# Reading a minibinder's interface with RibT

A tryptophan on a helix is the most distinctive residue of this site on RibT, a protein from Weissella. The site also includes strands bearing methionine, leucine and phenylalanine, along with several charged side chains.

The target sequence is: MLVAVTENQPKIAMGLMSYIDDFATYADVQREIQWYHANQHRQLLLWKDPMTRHMTAVIGIEEMGQCVLVRLIAFGSEIVPYEQQLVGGEIYGALQNYYPKAFIMGTIRTQDILRDWETYQIKNLN

The starting minibinder has 89 residues: SPKLIQYLVLVAWKTKDAYGKDELDVGPTVLDSLEKADDFIAALKEYLEENGGSLVSAKITEFDANSKKDQKIIKKLNDDNAKEVKAMA

Co-folded model of the target and the binder:
């Protein structure tokens, strides 16, 4: 289940984002979070695991009219690499439900991963 | 099988990242009419202009989604566009 990050839940998002190699410092993570909150079209979404109820992934999105751009993807340590495709497929389906009238797009860095998630979701979860 | 005409829309755009640096991105999408493709491009351009970005390029290619030849062509077009945009960054 996707849950929007609010100002009163920054610690969970920060913890998950710390797994991203591009963020060298805590200050880098804080700057990214503030950047999402500074624009009404940007959101950080947490993946709530349906079995454990833990927040196990964070997805950064930007609403761009008829599309939703996925800018950021991070899994916490509870999601081991071989599980990421299954969980990614579930997240993709949840994004479609969250934004039923929008096309889901990726950046240069995220588009291949999203394509794999879409393919998995179509073949295995629908 | 019958033809299924669709439209590959290749867009490239520029925004500011969290550090205020220019970021150049590219994204493909597929739409089922030229009108929807034009509307998508216009809406994206308007969004970018209102939010400190700019649309760098937009290309529309008609293809038959049921043609294996056309499927290979659009995959190459998308890959070439991504490579071209990355080279500009």
């Amino acid at each position: 289940m996707l849950v929007a990050v609010t100002e009163n839940q920054p610690k969970i998002a920060m913890g998950l984002m710390s797994y991203i190699d591009d963020f060298a410092t805590y200050a880098d993570v804080q700057r990214e979070i503030q950047w999402y909150h500074a624009n009404q079209h940007r959101q950080l979404l947490l993946w709530k695991d349906p079995m454990t109820r833990h927040m196990t992934a964070v997805i950064g999105i930007e609403e761009m009219g008829q599309c939703v751009l996925v800018r950021l993807i991070a899994f916490g340590s509870e999601i081991v690499p071989y599980e990421q495709q299954l969980v990614g497929g579930e997240i993709y389906g949840a994004l479609q439900n969250y934004y039923p009238k929008a096309f889901i797009m990726g950046t240069i860095r995220t588009q291949d991963i999203l394509r794999d998630w879409e393919t998995y979701q179509i073949k295995n979860l629908n | 099988s019958p033809k299924l005409i669709q439209y590959l829309v290749l867009v490239a755009w520029k925004t500011k990242d969290a550090y205020g640096k220019d970021e150049l991105d590219v994204g493909p999408t597929v739409l089922d009419s030229l009108e929807k493709a034009d509307d998508f491009i216009a809406a994206l351009k308007e969004y970018l202009e209102e939010n400190g970005g700019s649309l760098v390029s937009a290309k529309i290619t008609e293809f038959d989604a049921n043609s294996k030849k056309d499927q290979k062509i659009i995959k190459k077009l998308n890959d070439d566009n991504a490579k071209e945009v990355k080279a500009m960054a």

All structures and binding outcomes here come from a computer model's assessment of the interface, and none is measured. Each variant is compared with its parent, the best design up to that point.

## 1. Y47E

Binder Y47, in the first helix, lies against target H41, E62 and M64 and hydrogen-bonds to E62. What does a glutamate do here?

The variant ranks about the same, and the parent stays. E47 finds no lasting partner and the binder docks differently, so the tie says little about glutamate in the original arrangement.

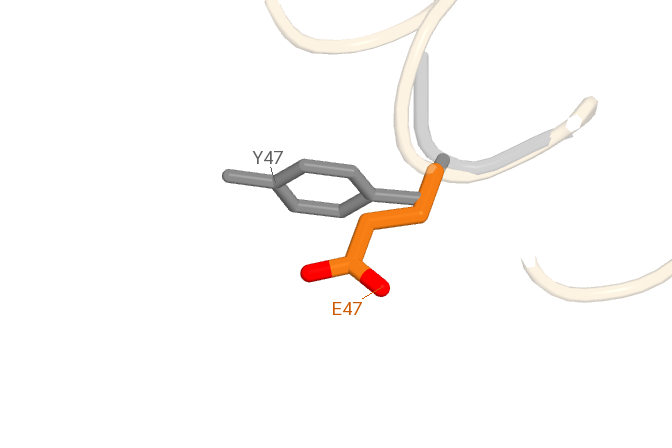
Y47E, with the old binder laid onto the new pose, shows the old side chain in gray and the new in orange; target residues, blue in close-ups, are too distant to appear. In every panel, a dashed line is a polar contact in that particular model; only those that persist from model to model count as bonds in the text.

## 2. Y19E

Y19, in a binder loop, hydrogen-bonds to target D28 and R31 and rests on R31. How does glutamate compare?

The modelled interaction gets weaker, and the binder has no reliable placement. Glutamate could pair with arginine, but it probably suffers from losing the ring and bringing negative charge near D28.

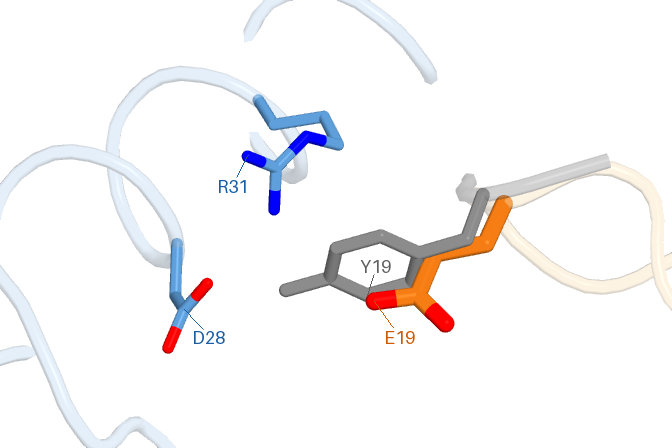
Y19E is shown with target D28 and R31.

## 3. Y47F

What happens when binder Y47 keeps the ring that meets target H41, E62 and M64, but loses the hydroxyl that bonds to E62?

This variant comes out behind in the prediction, with an uncertain pose. The lost bond may matter while a ring occupies this spot, though the glutamate tie suggests it is not always needed.

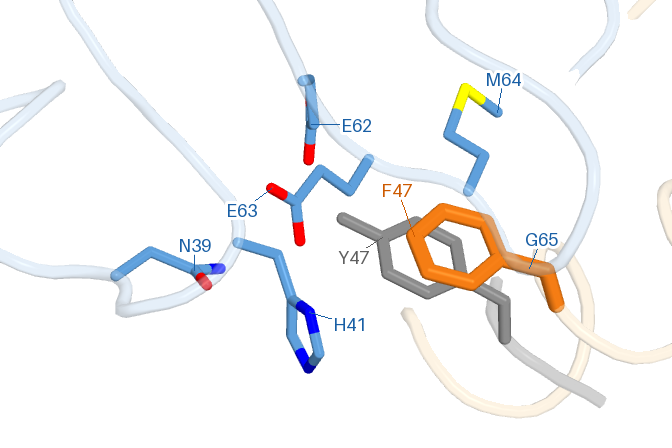
Y47F is shown with target N39, H41, E62 and M64.

## 4. W13V

On the binder's first strand, W13 covers target M64, L69 and M105. How does the much smaller valine fare?

The ranking hardly moves, so the parent is kept. V13 only grazes M105, and binder F40 loses touch with that residue. Meanwhile binder V26 gains packing against target Q111, binder L48 reaches target M64, and binder N51 hydrogen-bonds to target N39. These gains may offset the losses.

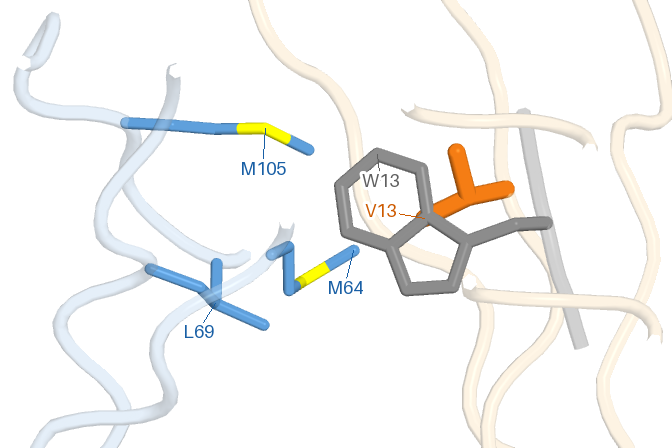
W13V appears beside target M64, L69 and M105.

## 5. T29F

T29, on the binder's second strand, only brushes target F103. What follows from putting a phenylalanine there?

The modelled interface deteriorates, and no dependable pose emerges. Aromatic rings can stack, but this position may lack room for one.

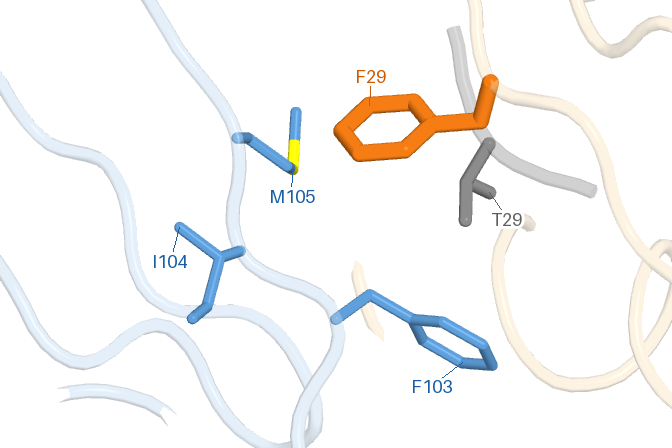
T29F appears beside target F103, I104 and M105.

## 6. Y47R

Binder Y47 touches target H41, M64 and the acidic E62. How does a positively charged arginine do in its place?

It ranks worse. A salt bridge to E62 is chemically plausible, but the binder's placement is too uncertain for contacts to explain the result.

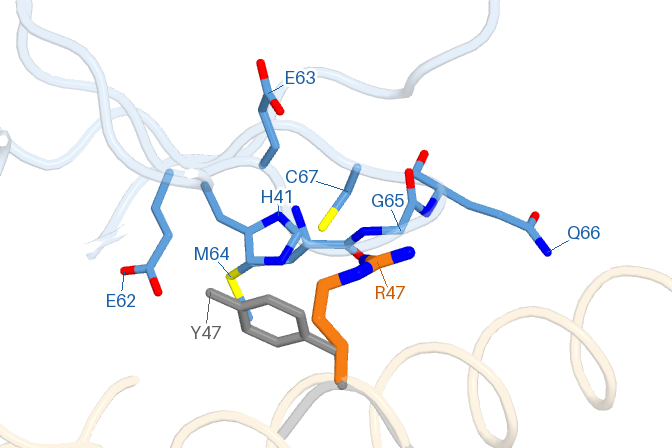
Y47R, laid onto the parent's pose, is shown with target H41, E62, M64 and their neighbours.

## 7. F40S

F40, in the binder's first helix, sits against target C67 and M105. What is the effect of a small, polar serine?

The modelled interaction gets weaker, leaving the docking in doubt. Serine probably cannot cover these sulfur-containing side chains as a broad hydrophobic ring does.

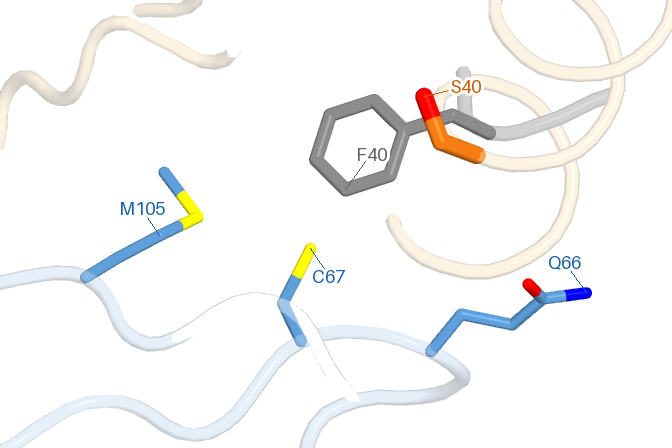
F40S is drawn with target Q66, C67 and M105.

## 8. L31E

L31, on the binder's second strand, leans on target F103. What if it becomes glutamate?

The variant falls behind in the prediction and has no well-defined pose. A likely reason is the cost of drawing a charged group out of water to sit against a nonpolar ring.

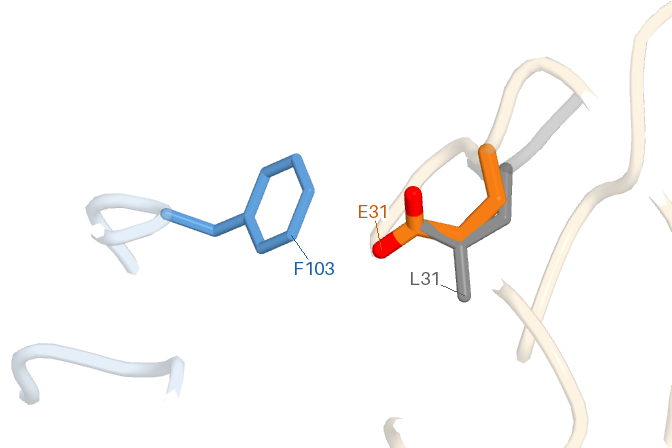
L31E is drawn with target F103.

## 9. D25L

D25, also on the binder's second strand, contacts target T107. How does swapping its charge for leucine's hydrocarbon turn out?

It ranks worse, with no trustworthy placement. Leucine may be too bulky where this strand runs close to the target.

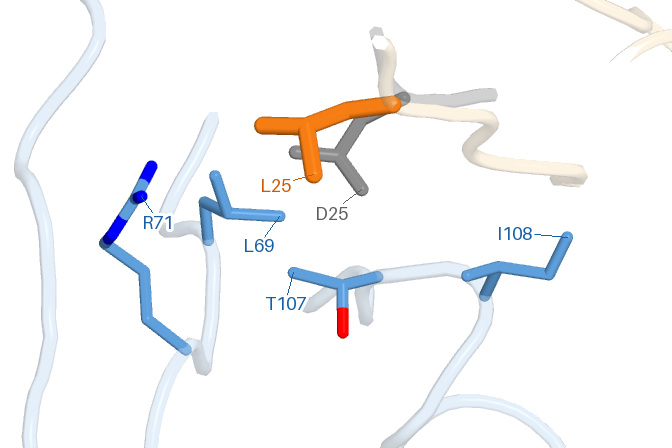
D25L is shown among target L69, R71, T107 and I108.

## 10. A18L

A18, in the binder loop, rests against the target's tryptophan, W35. What does the larger leucine do there?

The modelled interface deteriorates, and the binder's position becomes uncertain. Alanine's methyl group may already fill the space beside W35.

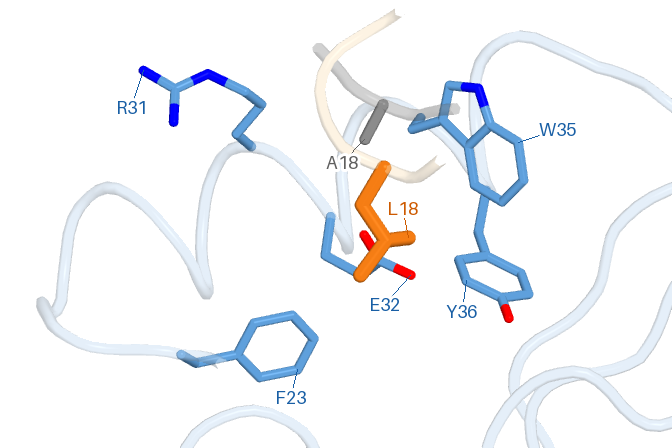
A18L, laid onto the parent's pose, is shown with target R31, E32, W35 and Y36.

## 11. D25G

What happens when binder D25, which lies against target T107, loses its side chain altogether?

The modelled interaction gets stronger, and D25G is carried forward. G25 only skims target G106 and T107, while binder E23 now meets T107 and binder L48 meets target M64. Binder Y19 loses its hydrogen bond to target R31, and binder V26 its packing against target I108. Taken with the leucine result, this suggests that the strand settles better with no side chain here.

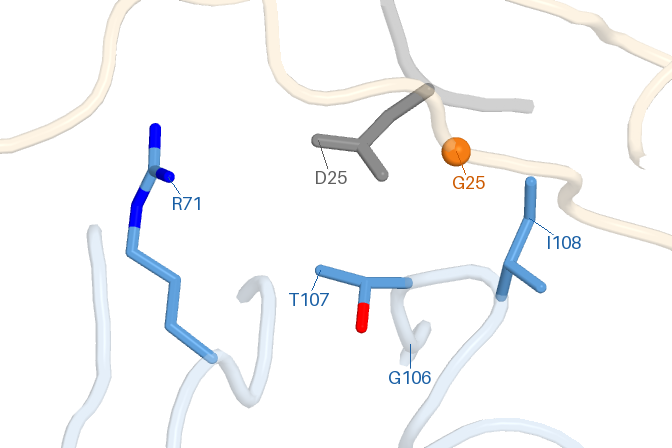
D25G is shown among target R71, G106, T107 and I108.

## 12. T29A

In the new parent, binder T29 still makes only glancing contact with target F103. How does alanine compare?

It comes out far ahead in the prediction, and T29A joins D25G in the parent. A29 sits against F103, and binder E23 makes a salt bridge to target R109 that the preceding parent lacks. A small nonpolar group probably lets the strand approach F103 more easily than threonine or phenylalanine does.

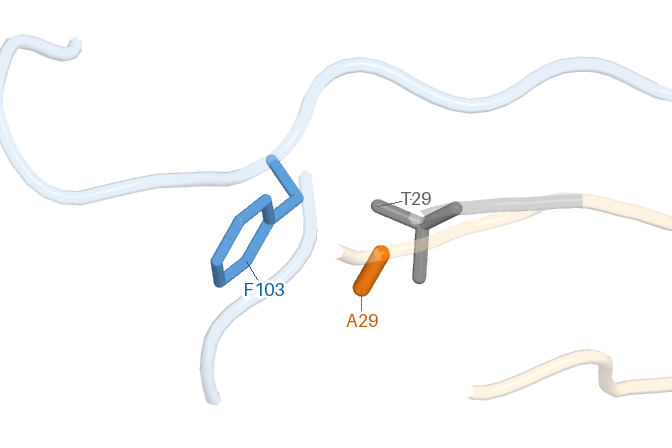
T29A appears beside target F103.

## 13. Y47S

Binder Y47 continues to touch target H41, E62 and M64, with its hydroxyl bonded to E62. What does shrinking it to serine do?

The prediction is about level, and the parent keeps tyrosine. S47 touches only M64, while binder W13 loses target M105 and binder L44 loses M64. Tyrosine thus seems dispensable in this parent. The contacts do not explain why serine is tolerated here when phenylalanine and arginine fall behind in the starting design.

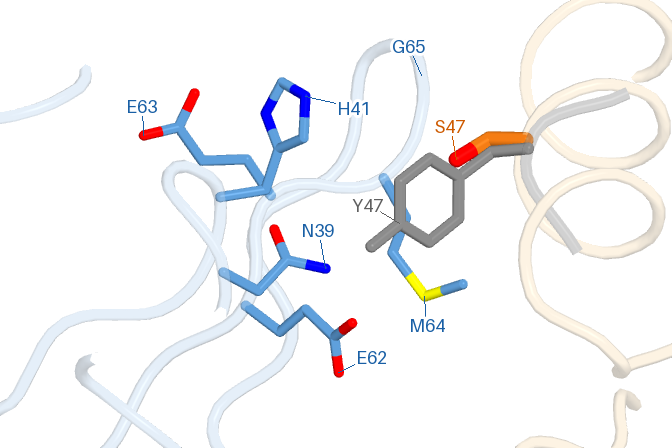
Y47S is drawn with target N39, H41, E62 and M64.

## 14. Y19H

Binder Y19 now hydrogen-bonds to target D28 and lies along target R31. How does histidine's smaller ring fare?

The modelled interaction gets weaker. H19 keeps the contact with R31 but lacks the bond to D28. Together with the glutamate variant, this suggests that the position needs both a ring and a hydrogen-bond donor with tyrosine's reach.

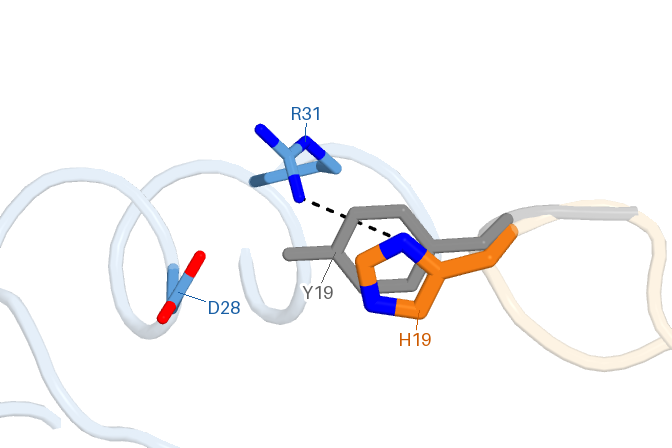
Y19H is drawn with target D28 and R31.

## 15. L31P

Binder L31 rests on target F103. What comes of placing proline, with its constrained backbone, at this strand position?

The variant ranks about the same, and leucine stays. P31 still contacts F103, and binder A43 gains contact with target Q66. Proline often disrupts strands, but here it seems to supply the nonpolar surface that glutamate cannot.

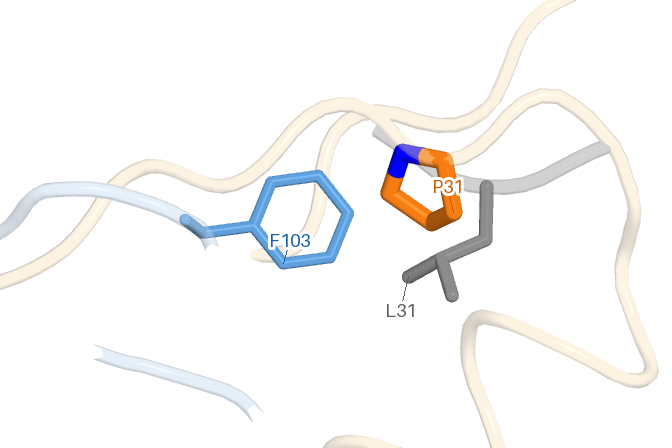
L31P is shown with target F103.

## 16. W13F

In the current parent, binder W13 lies over target L69 and M105. What happens with phenylalanine?

The modelled interface improves, and W13F is kept. F13 contacts target M64, C67 and L69, and binder T15 gains packing against target R71. Since valine ties with tryptophan in the starting design, fit probably matters more than bulk in this hydrophobic patch.

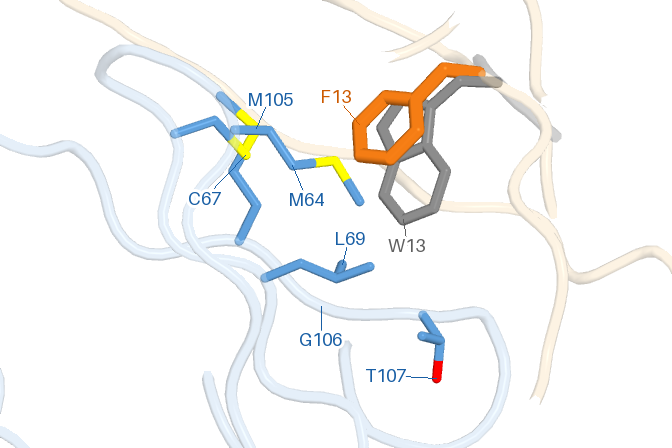
W13F is shown among target M64, C67, L69 and M105.

## The resulting design

The best design combines D25G, T29A and W13F. It ranks far better than the start, and its interface is predicted with confidence.

Its sequence is: SPKLIQYLVLVAFKTKDAYGKDELGVGPAVLDSLEKADDFIAALKEYLEENGGSLVSAKITEFDANSKKDQKIIKKLNDDNAKEVKAMA

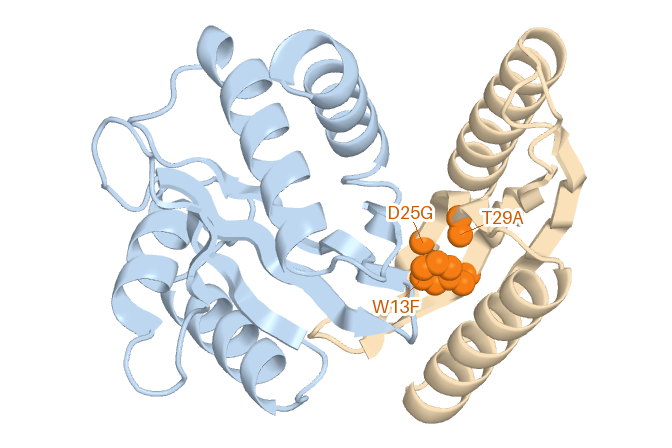
The whole final complex shows the target in pale blue and the binder in pale orange, with side chains that differ from the start as orange spheres.

## What RibT wants from a binder

The predictions favor hydrophobic cover for target M64, C67, L69, F103 and M105. Phenylalanines at binder positions 13 and 40 provide it, supported by binder V11, L44, L48 and a nonpolar residue at 31, either leucine or proline.

Along the binder's second strand, they favor glycine at 25 and alanine at 29. Small residues probably suit the close approach here, where binder L24 and V26 form backbone hydrogen bonds with target I108 and G106, respectively.

In the binder loop, they favor alanine at 18 against target W35, and tyrosine at 19 reaching target D28 and R31. Binder E23, D79 and K86 form modelled salt bridges with target R71, R115 and D112, respectively, though no variant tests them. Binder position 47 is less clear: tyrosine is retained, yet serine ties with it, as does glutamate in a different pose.

On the binder, the predictions argue against bulky replacements at 18, 25 and 29, glutamate at 19 or 31, histidine at 19, serine at 40, and phenylalanine or arginine at 47.